Q: The target is a DUF2511 domain-containing protein from Pseudomonas: MLKEMVGTGLLLAAFALVGCSGQDEGKEVSAKDFGDDWPFTVSSVQLFCEPNPPKAFMKAPDGSFYALNASAKRFAQQRGWLEVKRVLKPSRWIEGVPADYLTISQQAIELCPQS

The starting binder is an antibody Fv: VH: EVQLQQSGPELVKPGASVKMSCKASGYYFENYVMHWVKQKPGQGLEWIGYIFPDYGTIKYNEKFKGKATLTSDKSSSTAYMELSSLTSEDSAVYYCARGAVLAYWGQGTLVTVSA VL: DIVMTQSPATLSVTPGDRVSLSCRASQSVNNNVHWYRQKSHESPRLLIKYASQRISGIPSRFSGSGSGSDFTLSINSVEPEDVGVYYCQNNVLLRLTFGSGTKLEIK

Here is the predicted structure of the unmutated complex.
């Protein structure tokens, strides 16, 4: 019998949930690692990269996704990625300017395969 | 695949300026920071700064503010560095290198400032 | 700024020796230390990223360890091709700081 394979229909759903959850799990970065230079209004995010072109993006704790580079922004409507400005702190250095997140965007893009 | 091709050697007089180039190929130029690094003959590596071609964001090592000027041209996938008011202390090899972690380096541009 | 201190300045070894190169950061940098080898008249080559992650194509005799402020590059059996200068480098906040280098020689 497809013992756990009938449960594979169920376990494929559950396995698909685990697989999707595991495959959707990104690199966690948090304010703890960045101190005062942490740019976001949330305390941690998960980083991702989708290749060709390399689209850097992140998942906030509430499950929302945000585009982190120009390539990701071009696909944002299609992917449902929000503008990162929504979760940026003000800059500590320049009045009226959002905090700089380039370090984090560059960490995210590293997750894509290099040539 | 990823390649950084730098401009050829320069022999220049004190007080002059020099502008060198770093042409990138095999990747999405706008998505990665480009660092510049100085190495005097027989000495170690010294960070000059970076440019992020997407926004044109630039950060300098304080030591090189006023000495080095970083620019880029997205349409030609080329980063540039200009050194001004040259002295013998500027005689060095200058490297471009891509990314948060420097997996890809140009071959270097030798600058010789002769009195 | 973070200062990266490398020791020894020069290391003279026999092929087959196990060696360790030290790198100390002036403050904690988590795992943000990367190792390069530069051969004479060549560009630096990345060996290890994030303290311990060996780059594809780098021989398994190279390994990295450490976290916080003390980091080590190990070569478990030195080969003649390993001659060169080894640099550790910190990249916190995309600001690059290099150590002064350790020269590895065969004798």
């Amino acid at each position: 019998m497809l013992k756990e394979m009938v449960g594979t229909g169920l376990l494929l759903a559950a396995f698909a949930l685990v697989g999707c959850s595991g495959q959707d799990e990104g690199k966690e970065v948090s304010a703890k690692d960045f101190g005062d230079d942490w740019p976001f209004t949330v305390s941690s995010v998960q980083l991702f990269c989708e290749p060709n072109p390399p689209k850097a993006f992140m998942k906030a704790p509430d499950g929302s996704f945000y585009a982190l580079n120009a390539s990701a922004k071009r696909f944002a409507q299609q992917r449902g990625w929000l503008e990162v400005k929504r979760v940026l702190k003000p800059s500590r250095w320049i009045e009226g300017v959002p905090a700089d997140y380039l370090t984090i965007s560059q960490q995210a893009i590293e997750l894509c395969p290099q040539s | 695949e990823v390649q950084l091709q730098q401009s050829g050697p320069e022999l220049v007089k004190p007080g002059a300026s020099v502008k060198m180039s770093c042409k990138a190929s095999g990747y999405y130029f706008e998505n990665y920071v480009m660092h510049w690094v100085k190495q005097k003959p027989g000495q170690g590596l010294e960070w000059i700064g970076y440019i992020f071609p997407d926004y044109g964001t630039i950060k300098y090592n304080e030591k090189f503010k006023g000495k080095a000027t970083l620019t880029s041209d997205k349409s030609s996938s080329t980063a540039y560095m200009e050194l001004s008011s040259l002295t013998s202390e500027d005689s060095a090899v200058y490297y471009c290198a891509r990314g948060a972690v420097l997996a890809y380096w140009g071959q270097g541009t030798l600058v010789t400032v002769s009195a | 700024d973070i200062v990266m201190t490398q020791s020894p300045a020069t290391l003279s070894v026999t092929p087959g020796d196990r060696v360790s190169l030290s790198c100390r950061a002036s403050q904690s940098v988590n795992n943000n230390v990367h190792w390069y080898r530069q051969k004479s008249h060549e560009s630096p080559r990345l060996l290890i990223k994030y303290a311990s992650q060996r780059i594809s194509g780098i021989p398994s005799r190279f390994s990295g360890s450490g976290s916080g402020s003390d980091f080590t590059l190990s070569i478990n059996s030195v080969e003649p091709e390993d001659v060169g200068v080894y640099y550790c480098q910190n990249n916190v906040l995309l600001r690059l700081t290099f150590g002064s280098g350790t020269k590895l020689e065969i004798k």

How does it sit on the target?

A: Every pose and binding effect here comes from a structure prediction model's assessment of the interface, not from measurement. Binder residues carry HC or LC for heavy or light chain, numbered sequentially along each; unprefixed residues are the target's.

The Fv sits over a target helix. HC Val33, HC Tyr50, HC Phe52 and LC Leu94 gather around Leu102, the backbones of HC Asn31 and HC Val33 hydrogen-bond to Gln106, HC Tyr32 rests against Ile109, and LC Tyr50 hydrogen-bonds to Glu110. On the flanks, HC Tyr28 meets Pro53 and Pro54, while LC Leu93 meets Phe34 and Asp37.

Q: Does the first trial, HC Y104D in CDR-H3, improve predicted binding, or is it a liability?

A: Neither; it's predicted to be neutral. HC Tyr104 only grazes Gln114 and Ser115, so probably little is lost when aspartate finds no lasting partner. HC Tyr28 gains contact with Asn52 and HC Tyr32 with Pro54, but the starting design remains the incumbent, the best so far.

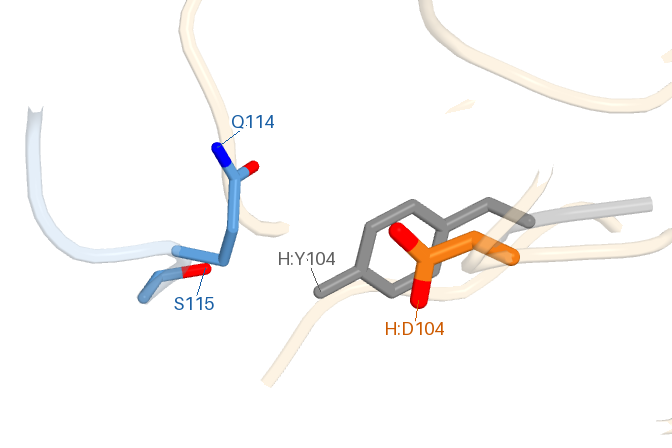
HC Y104D beside Gln114 and Ser115, with the old side chain gray, the new one orange and target residues blue. Dashes in these pictures mark polar contacts in a single prediction; the text goes by what most predictions agree on, which may be fewer bonds.

Q: If we introduce HC Y32Q in CDR-H1, should we expect the binder to improve?

A: No, expect a steep decline. The tyrosine lies against Ile109, and with glutamine the binder can no longer be placed reliably. A flexible polar side chain is probably a poor substitute for a ring on this hydrophobic spot.

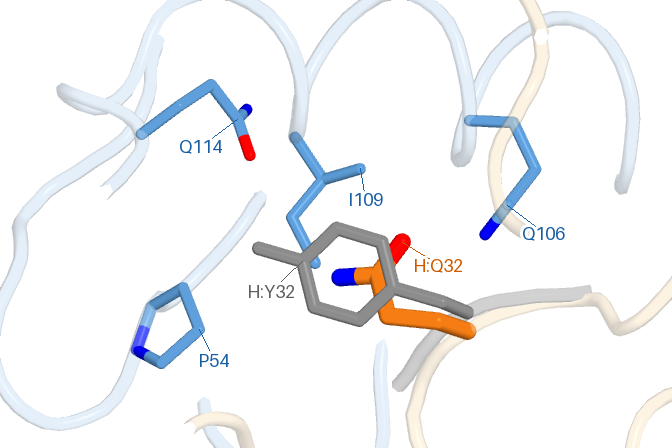
HC Y32Q overlaid on the incumbent's pose, near Pro54 and Ile109.

Q: Is HC G26S + HC N31G, both in CDR-H1, tolerated without loss of predicted affinity?

A: Yes, and predicted affinity even improves, making this the incumbent. HC Ser26 skims Ser115, as the glycine does. HC Gly31 keeps the backbone bond to Gln106 but gives up the asparagine's hydrogen bond to Ser71 and its contact with Ile109, and HC Tyr28 leaves Pro53. These losses don't explain the gain, and neither mutation can be credited alone.

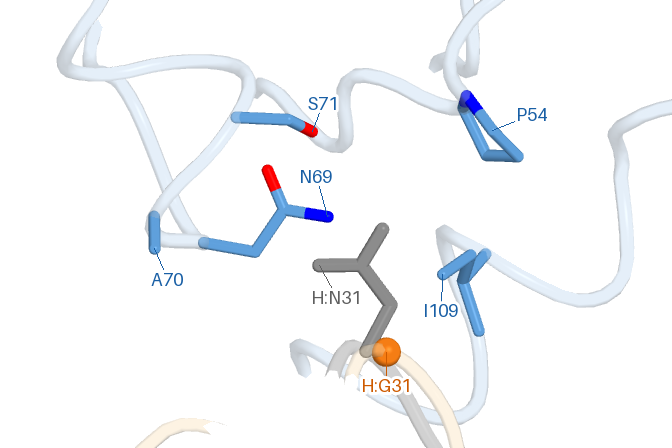
HC N31G near Asn69, Ser71 and Ile109.

Q: Is LC N32Y in CDR-L1 something I'd regret ordering, binding-wise?

A: No, it improves predicted binding and joins the incumbent. The asparagine has no stable contact, whereas tyrosine lies against Phe34 and Gln107 and hydrogen-bonds to the latter. The larger side chain seems to span a gap, offering both an aromatic face and a polar tip.

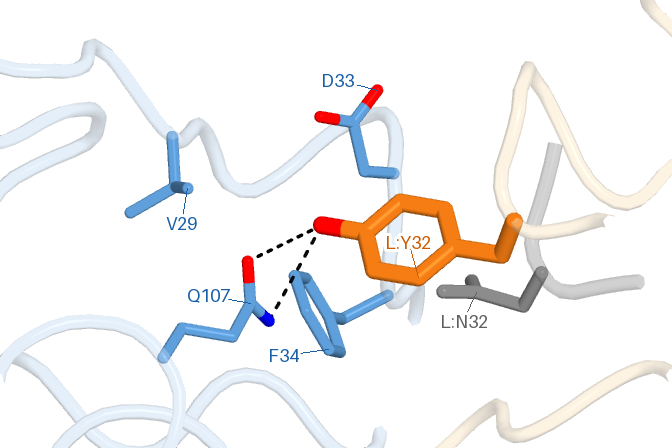
LC N32Y near Phe34 and Gln107.

Q: True or false: relative to the incumbent, HC V33S in CDR-H1 is predicted to favor binding.

A: False; it is predicted to disfavor binding strongly. The valine nestles against Leu102 and Gln106, and the serine variant has no dependable placement. Serine could still offer the backbone bond to Gln106, so the missing nonpolar surface is the likelier cause.

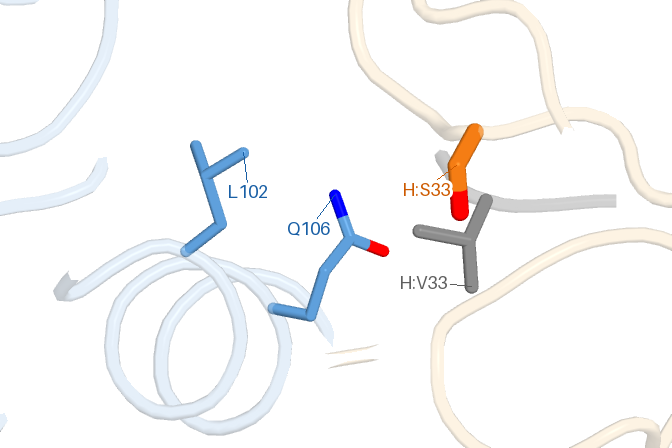
HC V33S beside Leu102 and Gln106.

Q: Does HC Y28I + HC Y104N, in CDR-H1 and CDR-H3, hurt binding?

A: Yes, it hurts predicted binding badly. In the incumbent, HC Tyr28 leans on Pro54 and Ser71, and HC Tyr104 on Gln114; both replacements hardly reach the target. HC Tyr55 also loses a hydrogen bond to Lys73, and HC Val101 its packing against Glu110. The losses may add up, but this trial cannot apportion them between the mutations.

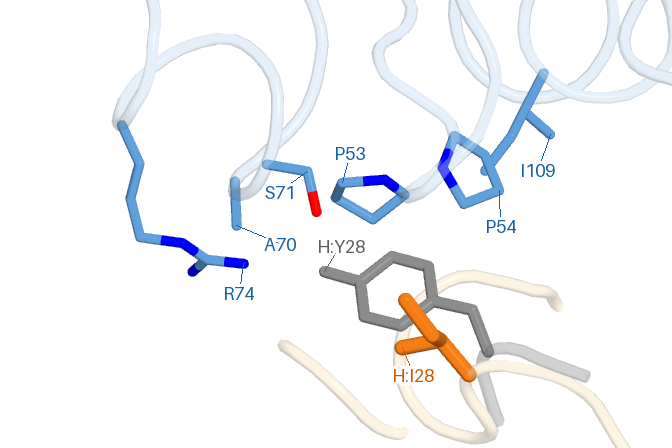
HC Y28I near Pro53, Pro54 and Ser71.

Q: Does HC A100T in CDR-H3 + LC Y32K improve binding, or is the pair a liability?

A: It's a large predicted liability. HC Thr100 trades the alanine's contact with Gln106 for a backbone bond to Glu110. LC Lys32 merely brushes Asp33 and Gln107, losing the tyrosine's packing and hydrogen bond. Glu110 also gains HC Tyr32 and a salt bridge with HC Arg98, while losing contacts with LC Tyr50 and HC Val101. Removing the helpful tyrosine is a plausible cause, though threonine may contribute.

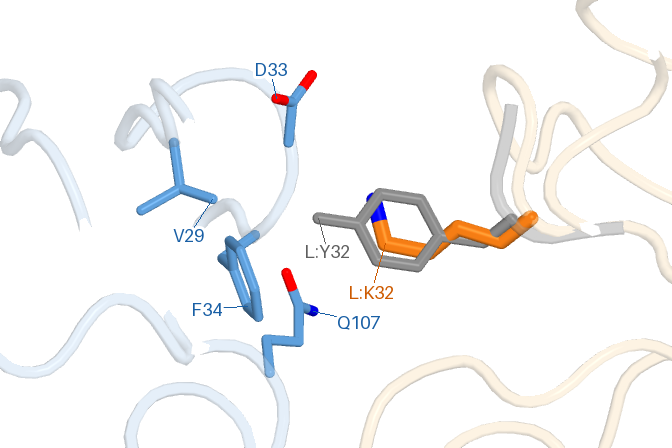
LC Y32K near Asp33, Phe34 and Gln107.

Q: If we introduce HC Y32F + LC L94V, the latter in CDR-L3, should we expect improvement?

A: No, expect a sharp decline, with no trustworthy pose. HC Tyr32 covers Ile109, and LC Leu94 fits against Leu102, Thr103 and Gln106. Both mutations look conservative, but the missing hydroxyl, the shorter aliphatic side chain or both may upset the fit.

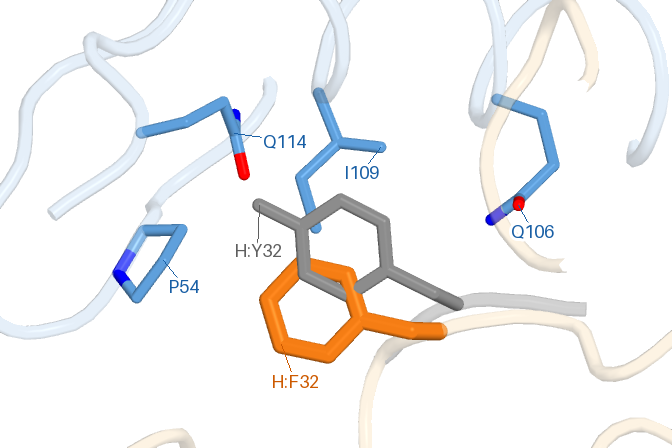
HC Y32F overlaid on the incumbent's pose, near Gln106 and Ile109.

Q: Is HC Y104R + LC Y50S, the latter in CDR-L2, tolerated without loss of affinity?

A: No, much predicted affinity is lost. LC Tyr50 hydrogen-bonds to Lys27 and Glu110 and lies against the glutamate; serine holds neither. HC Arg104 only grazes Gln114, where tyrosine packs. HC Ala100 gains a backbone bond to Glu110, but HC Val33 slips off Leu102. Losing either ring could be responsible.

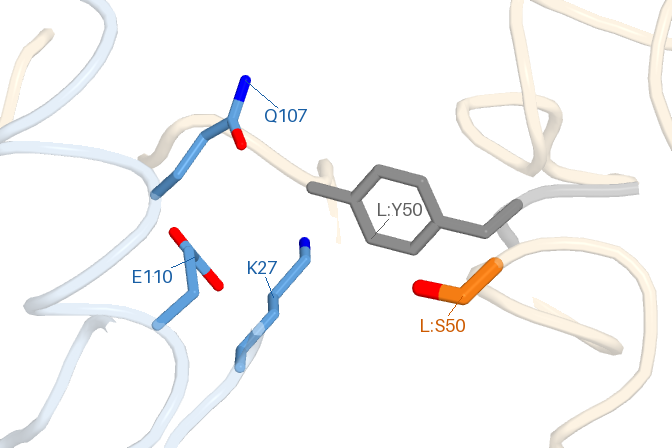
LC Y50S near Lys27, Gln107 and Glu110.

Q: Would I regret ordering HC G31E + HC D54Q, in CDR-H1 and CDR-H2?

A: No, the pair improves predicted binding and is carried into the incumbent. HC Glu31 retains the backbone bond to Gln106, settles against Asn69, and hydrogen-bonds to Asn69 and to Ser71's side chain and backbone. HC Gln54 rests on Ala70, which the aspartate scarcely reaches. HC Tyr28 regains Pro53, while HC Tyr55 loses its bond to Lys73. A carboxylate plausibly suits this cluster of hydrogen-bond donors, though neither mutation is tested alone.

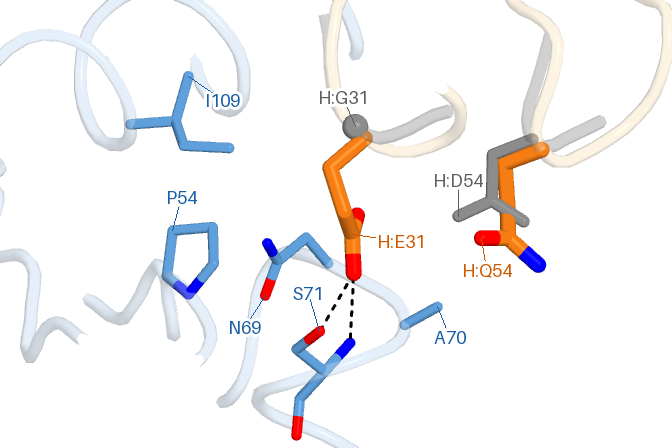
HC G31E + HC D54Q near Asn69, Ala70 and Ser71.

Q: True or false: relative to the incumbent, HC Y32D would favor binding.

A: False; modelled binding is far worse, and the pose becomes uncertain. The tyrosine now touches both Pro54 and Ile109. A short, charged side chain probably cannot cover those nonpolar surfaces and is costly to bury there.

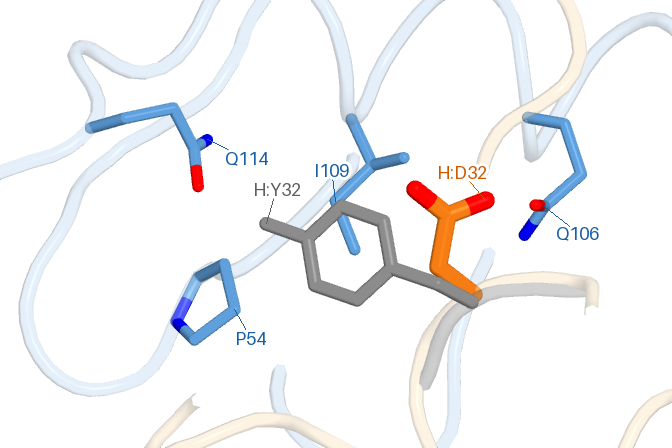
HC Y32D overlaid on the incumbent's pose, near Pro54 and Ile109.

Q: Does HC Y32L + LC L94P hurt binding?

A: Yes, predicted binding suffers severely, and no convincing arrangement emerges. Leucine may not reproduce the flat ring's fit on Pro54 and Ile109, while proline may distort CDR-L3 or fall short of Leu102, Thr103 and Gln106. The trial cannot separate these explanations.

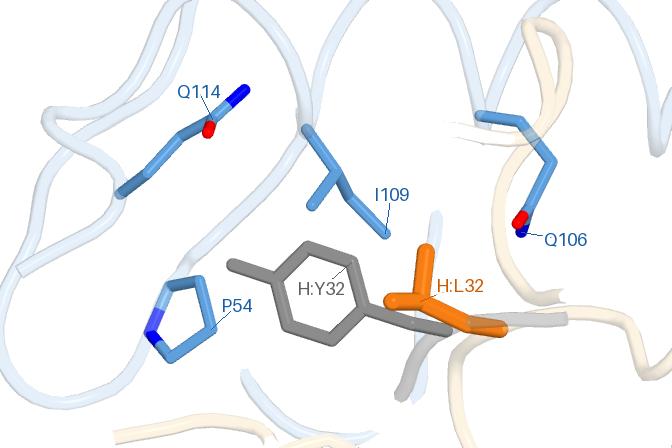
HC Y32L near Pro54 and Ile109.

Q: Does LC Y50W improve binding, or is it a liability?

A: Neither; it's predicted to be neutral, so the incumbent stays. The tyrosine's hydrogen bond to Glu110 gives way to tryptophan packing against Gln107, and the HC Ala100 backbone picks up Glu110. This suggests another large aromatic can serve here without that particular bond.

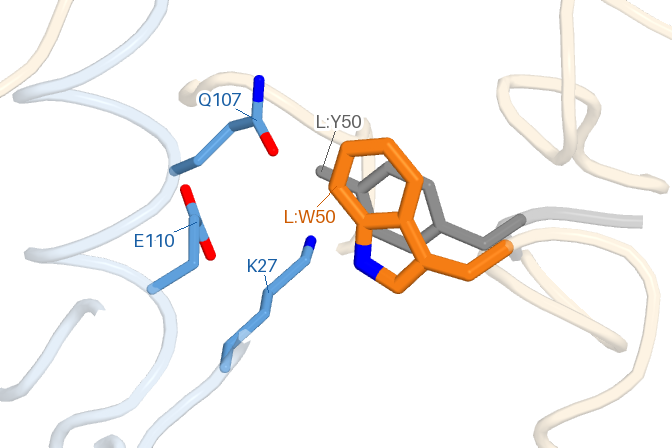
LC Y50W near Gln107 and Glu110.

Q: If we introduce HC Y27R + HC Y55I, in CDR-H1 and CDR-H2, should we expect improvement?

A: No, expect no meaningful change. HC Tyr27 skims Gln114, and the arginine skims Ser115 instead. HC Tyr55 has only glancing contact with Ala70 and Lys73, and isoleucine has none that lasts. Both positions appear peripheral in this incumbent.

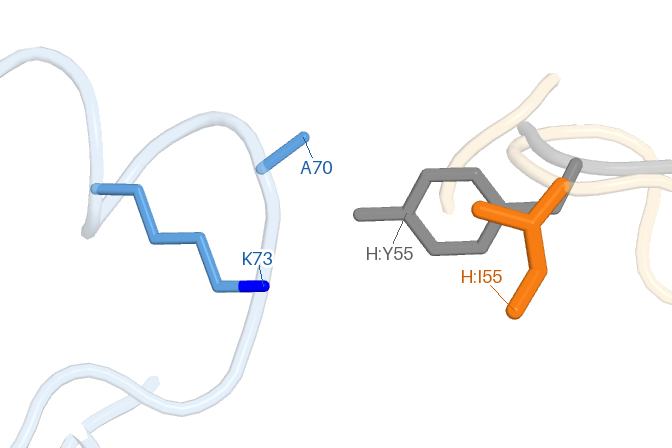
HC Y55I near Ala70 and Lys73.

Q: Is HC V33Y tolerated without loss of affinity?

A: No, predicted affinity drops sharply, and the binder has no well-defined position. Tyrosine is probably too bulky for the space valine fills against Leu102 and Gln106. Together with the serine trial, this suggests a need for a compact, nonpolar side chain.

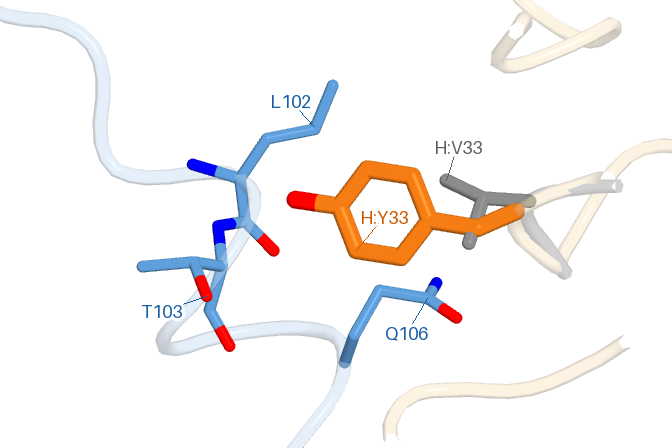
HC V33Y beside Leu102, Thr103 and Gln106.

Q: Is HC Y28N + LC N30A, the latter in CDR-L1, something I'd regret ordering?

A: Not really; predicted binding is about unchanged. HC Asn28 gives up the ring's contact with Pro53 and Pro54 and just brushes Ser71. LC Ala30 touches Asp33 in place of hydrogen-bonding to it. HC Glu31 takes over Ala70 from HC Gln54 and bonds to that alanine's backbone, which may offset the losses.

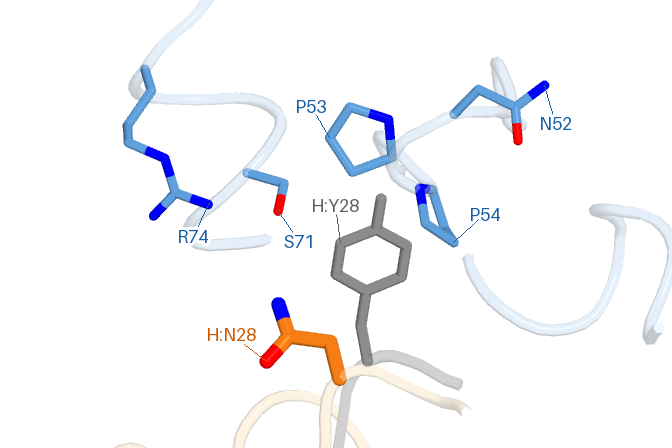
HC Y28N near Pro53, Pro54 and Ser71.

Q: True or false: relative to the incumbent, HC Y55L + HC A100M would favor binding.

A: False; computed binding is essentially unaffected. HC Leu55 loses the tyrosine's faint contact with Ala70 and Lys73. HC Met100 extends the alanine's packing from Gln106 to Gln107 and Glu110 and adds a backbone bond to Glu110. The extra contacts bring no evident net benefit.

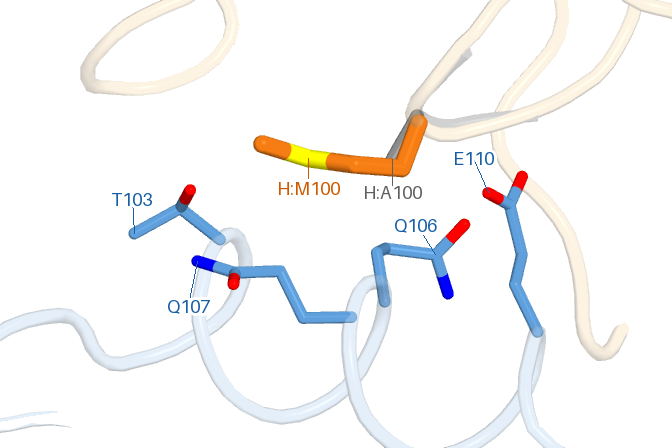
HC A100M near Gln106, Gln107 and Glu110.

Q: Does HC A100R + LC N30T hurt binding?

A: No, predicted binding is essentially unchanged. HC Arg100 also reaches beyond Gln106 to Gln107 and Glu110, without forming a salt bridge. LC Thr30 swaps the hydrogen bond to Asp33 for packing, and LC Val92 replaces LC Leu93 against Phe34. Both mutated sites seem accommodating.

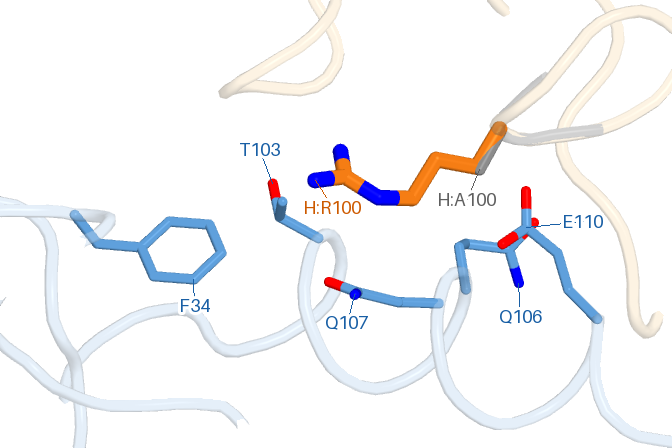
HC A100R near Gln106, Gln107 and Glu110.

Q: Which design is best overall?

A: The incumbent carrying HC G26S + HC N31E + HC D54Q + LC N32Y, with the glutamate reached by way of glycine. Its predicted binding is far better than the starting design's, and its interface is modelled with confidence.

Its sequence is: VH: EVQLQQSGPELVKPGASVKMSCKASSYYFEEYVMHWVKQKPGQGLEWIGYIFPQYGTIKYNEKFKGKATLTSDKSSSTAYMELSSLTSEDSAVYYCARGAVLAYWGQGTLVTVSA VL: DIVMTQSPATLSVTPGDRVSLSCRASQSVNNYVHWYRQKSHESPRLLIKYASQRISGIPSRFSGSGSGSDFTLSINSVEPEDVGVYYCQNNVLLRLTFGSGTKLEIK

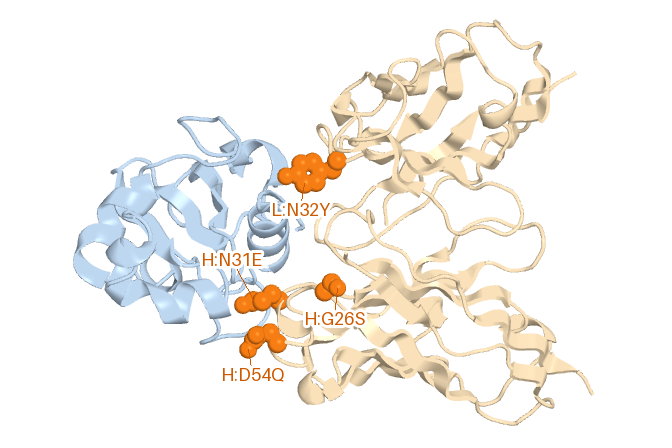
The final complex, with the target pale blue, the binder pale orange and side chains that differ from the start as orange spheres.

Q: What does this target want from a binder?

A: The predictions favor a close, largely nonpolar fit along the helix from Leu102 to Glu110. That means compact HC Val33 against Leu102 and Gln106, HC Tyr32 across Pro54 and Ile109, and LC Tyr32 reaching Phe34 and Gln107. A large aromatic at LC position 50 also appears useful, as does LC Leu94, although that leucine is only ever changed alongside HC Tyr32.

Beside this core, they favor hydrogen-bond acceptors facing Asn69 and Ser71 and packing against Ala70, supplied together by HC Glu31 and HC Gln54. HC positions 27 and 55 and LC position 30 look more permissive, and HC position 100 accepts long side chains without evident gain.

They argue against replacing HC Tyr32, making HC Val33 polar or bulky, and removing several contacting rings at once: HC Tyr28 and HC Tyr104 are each replaced harmlessly in other designs, yet the trial changing both fares far worse.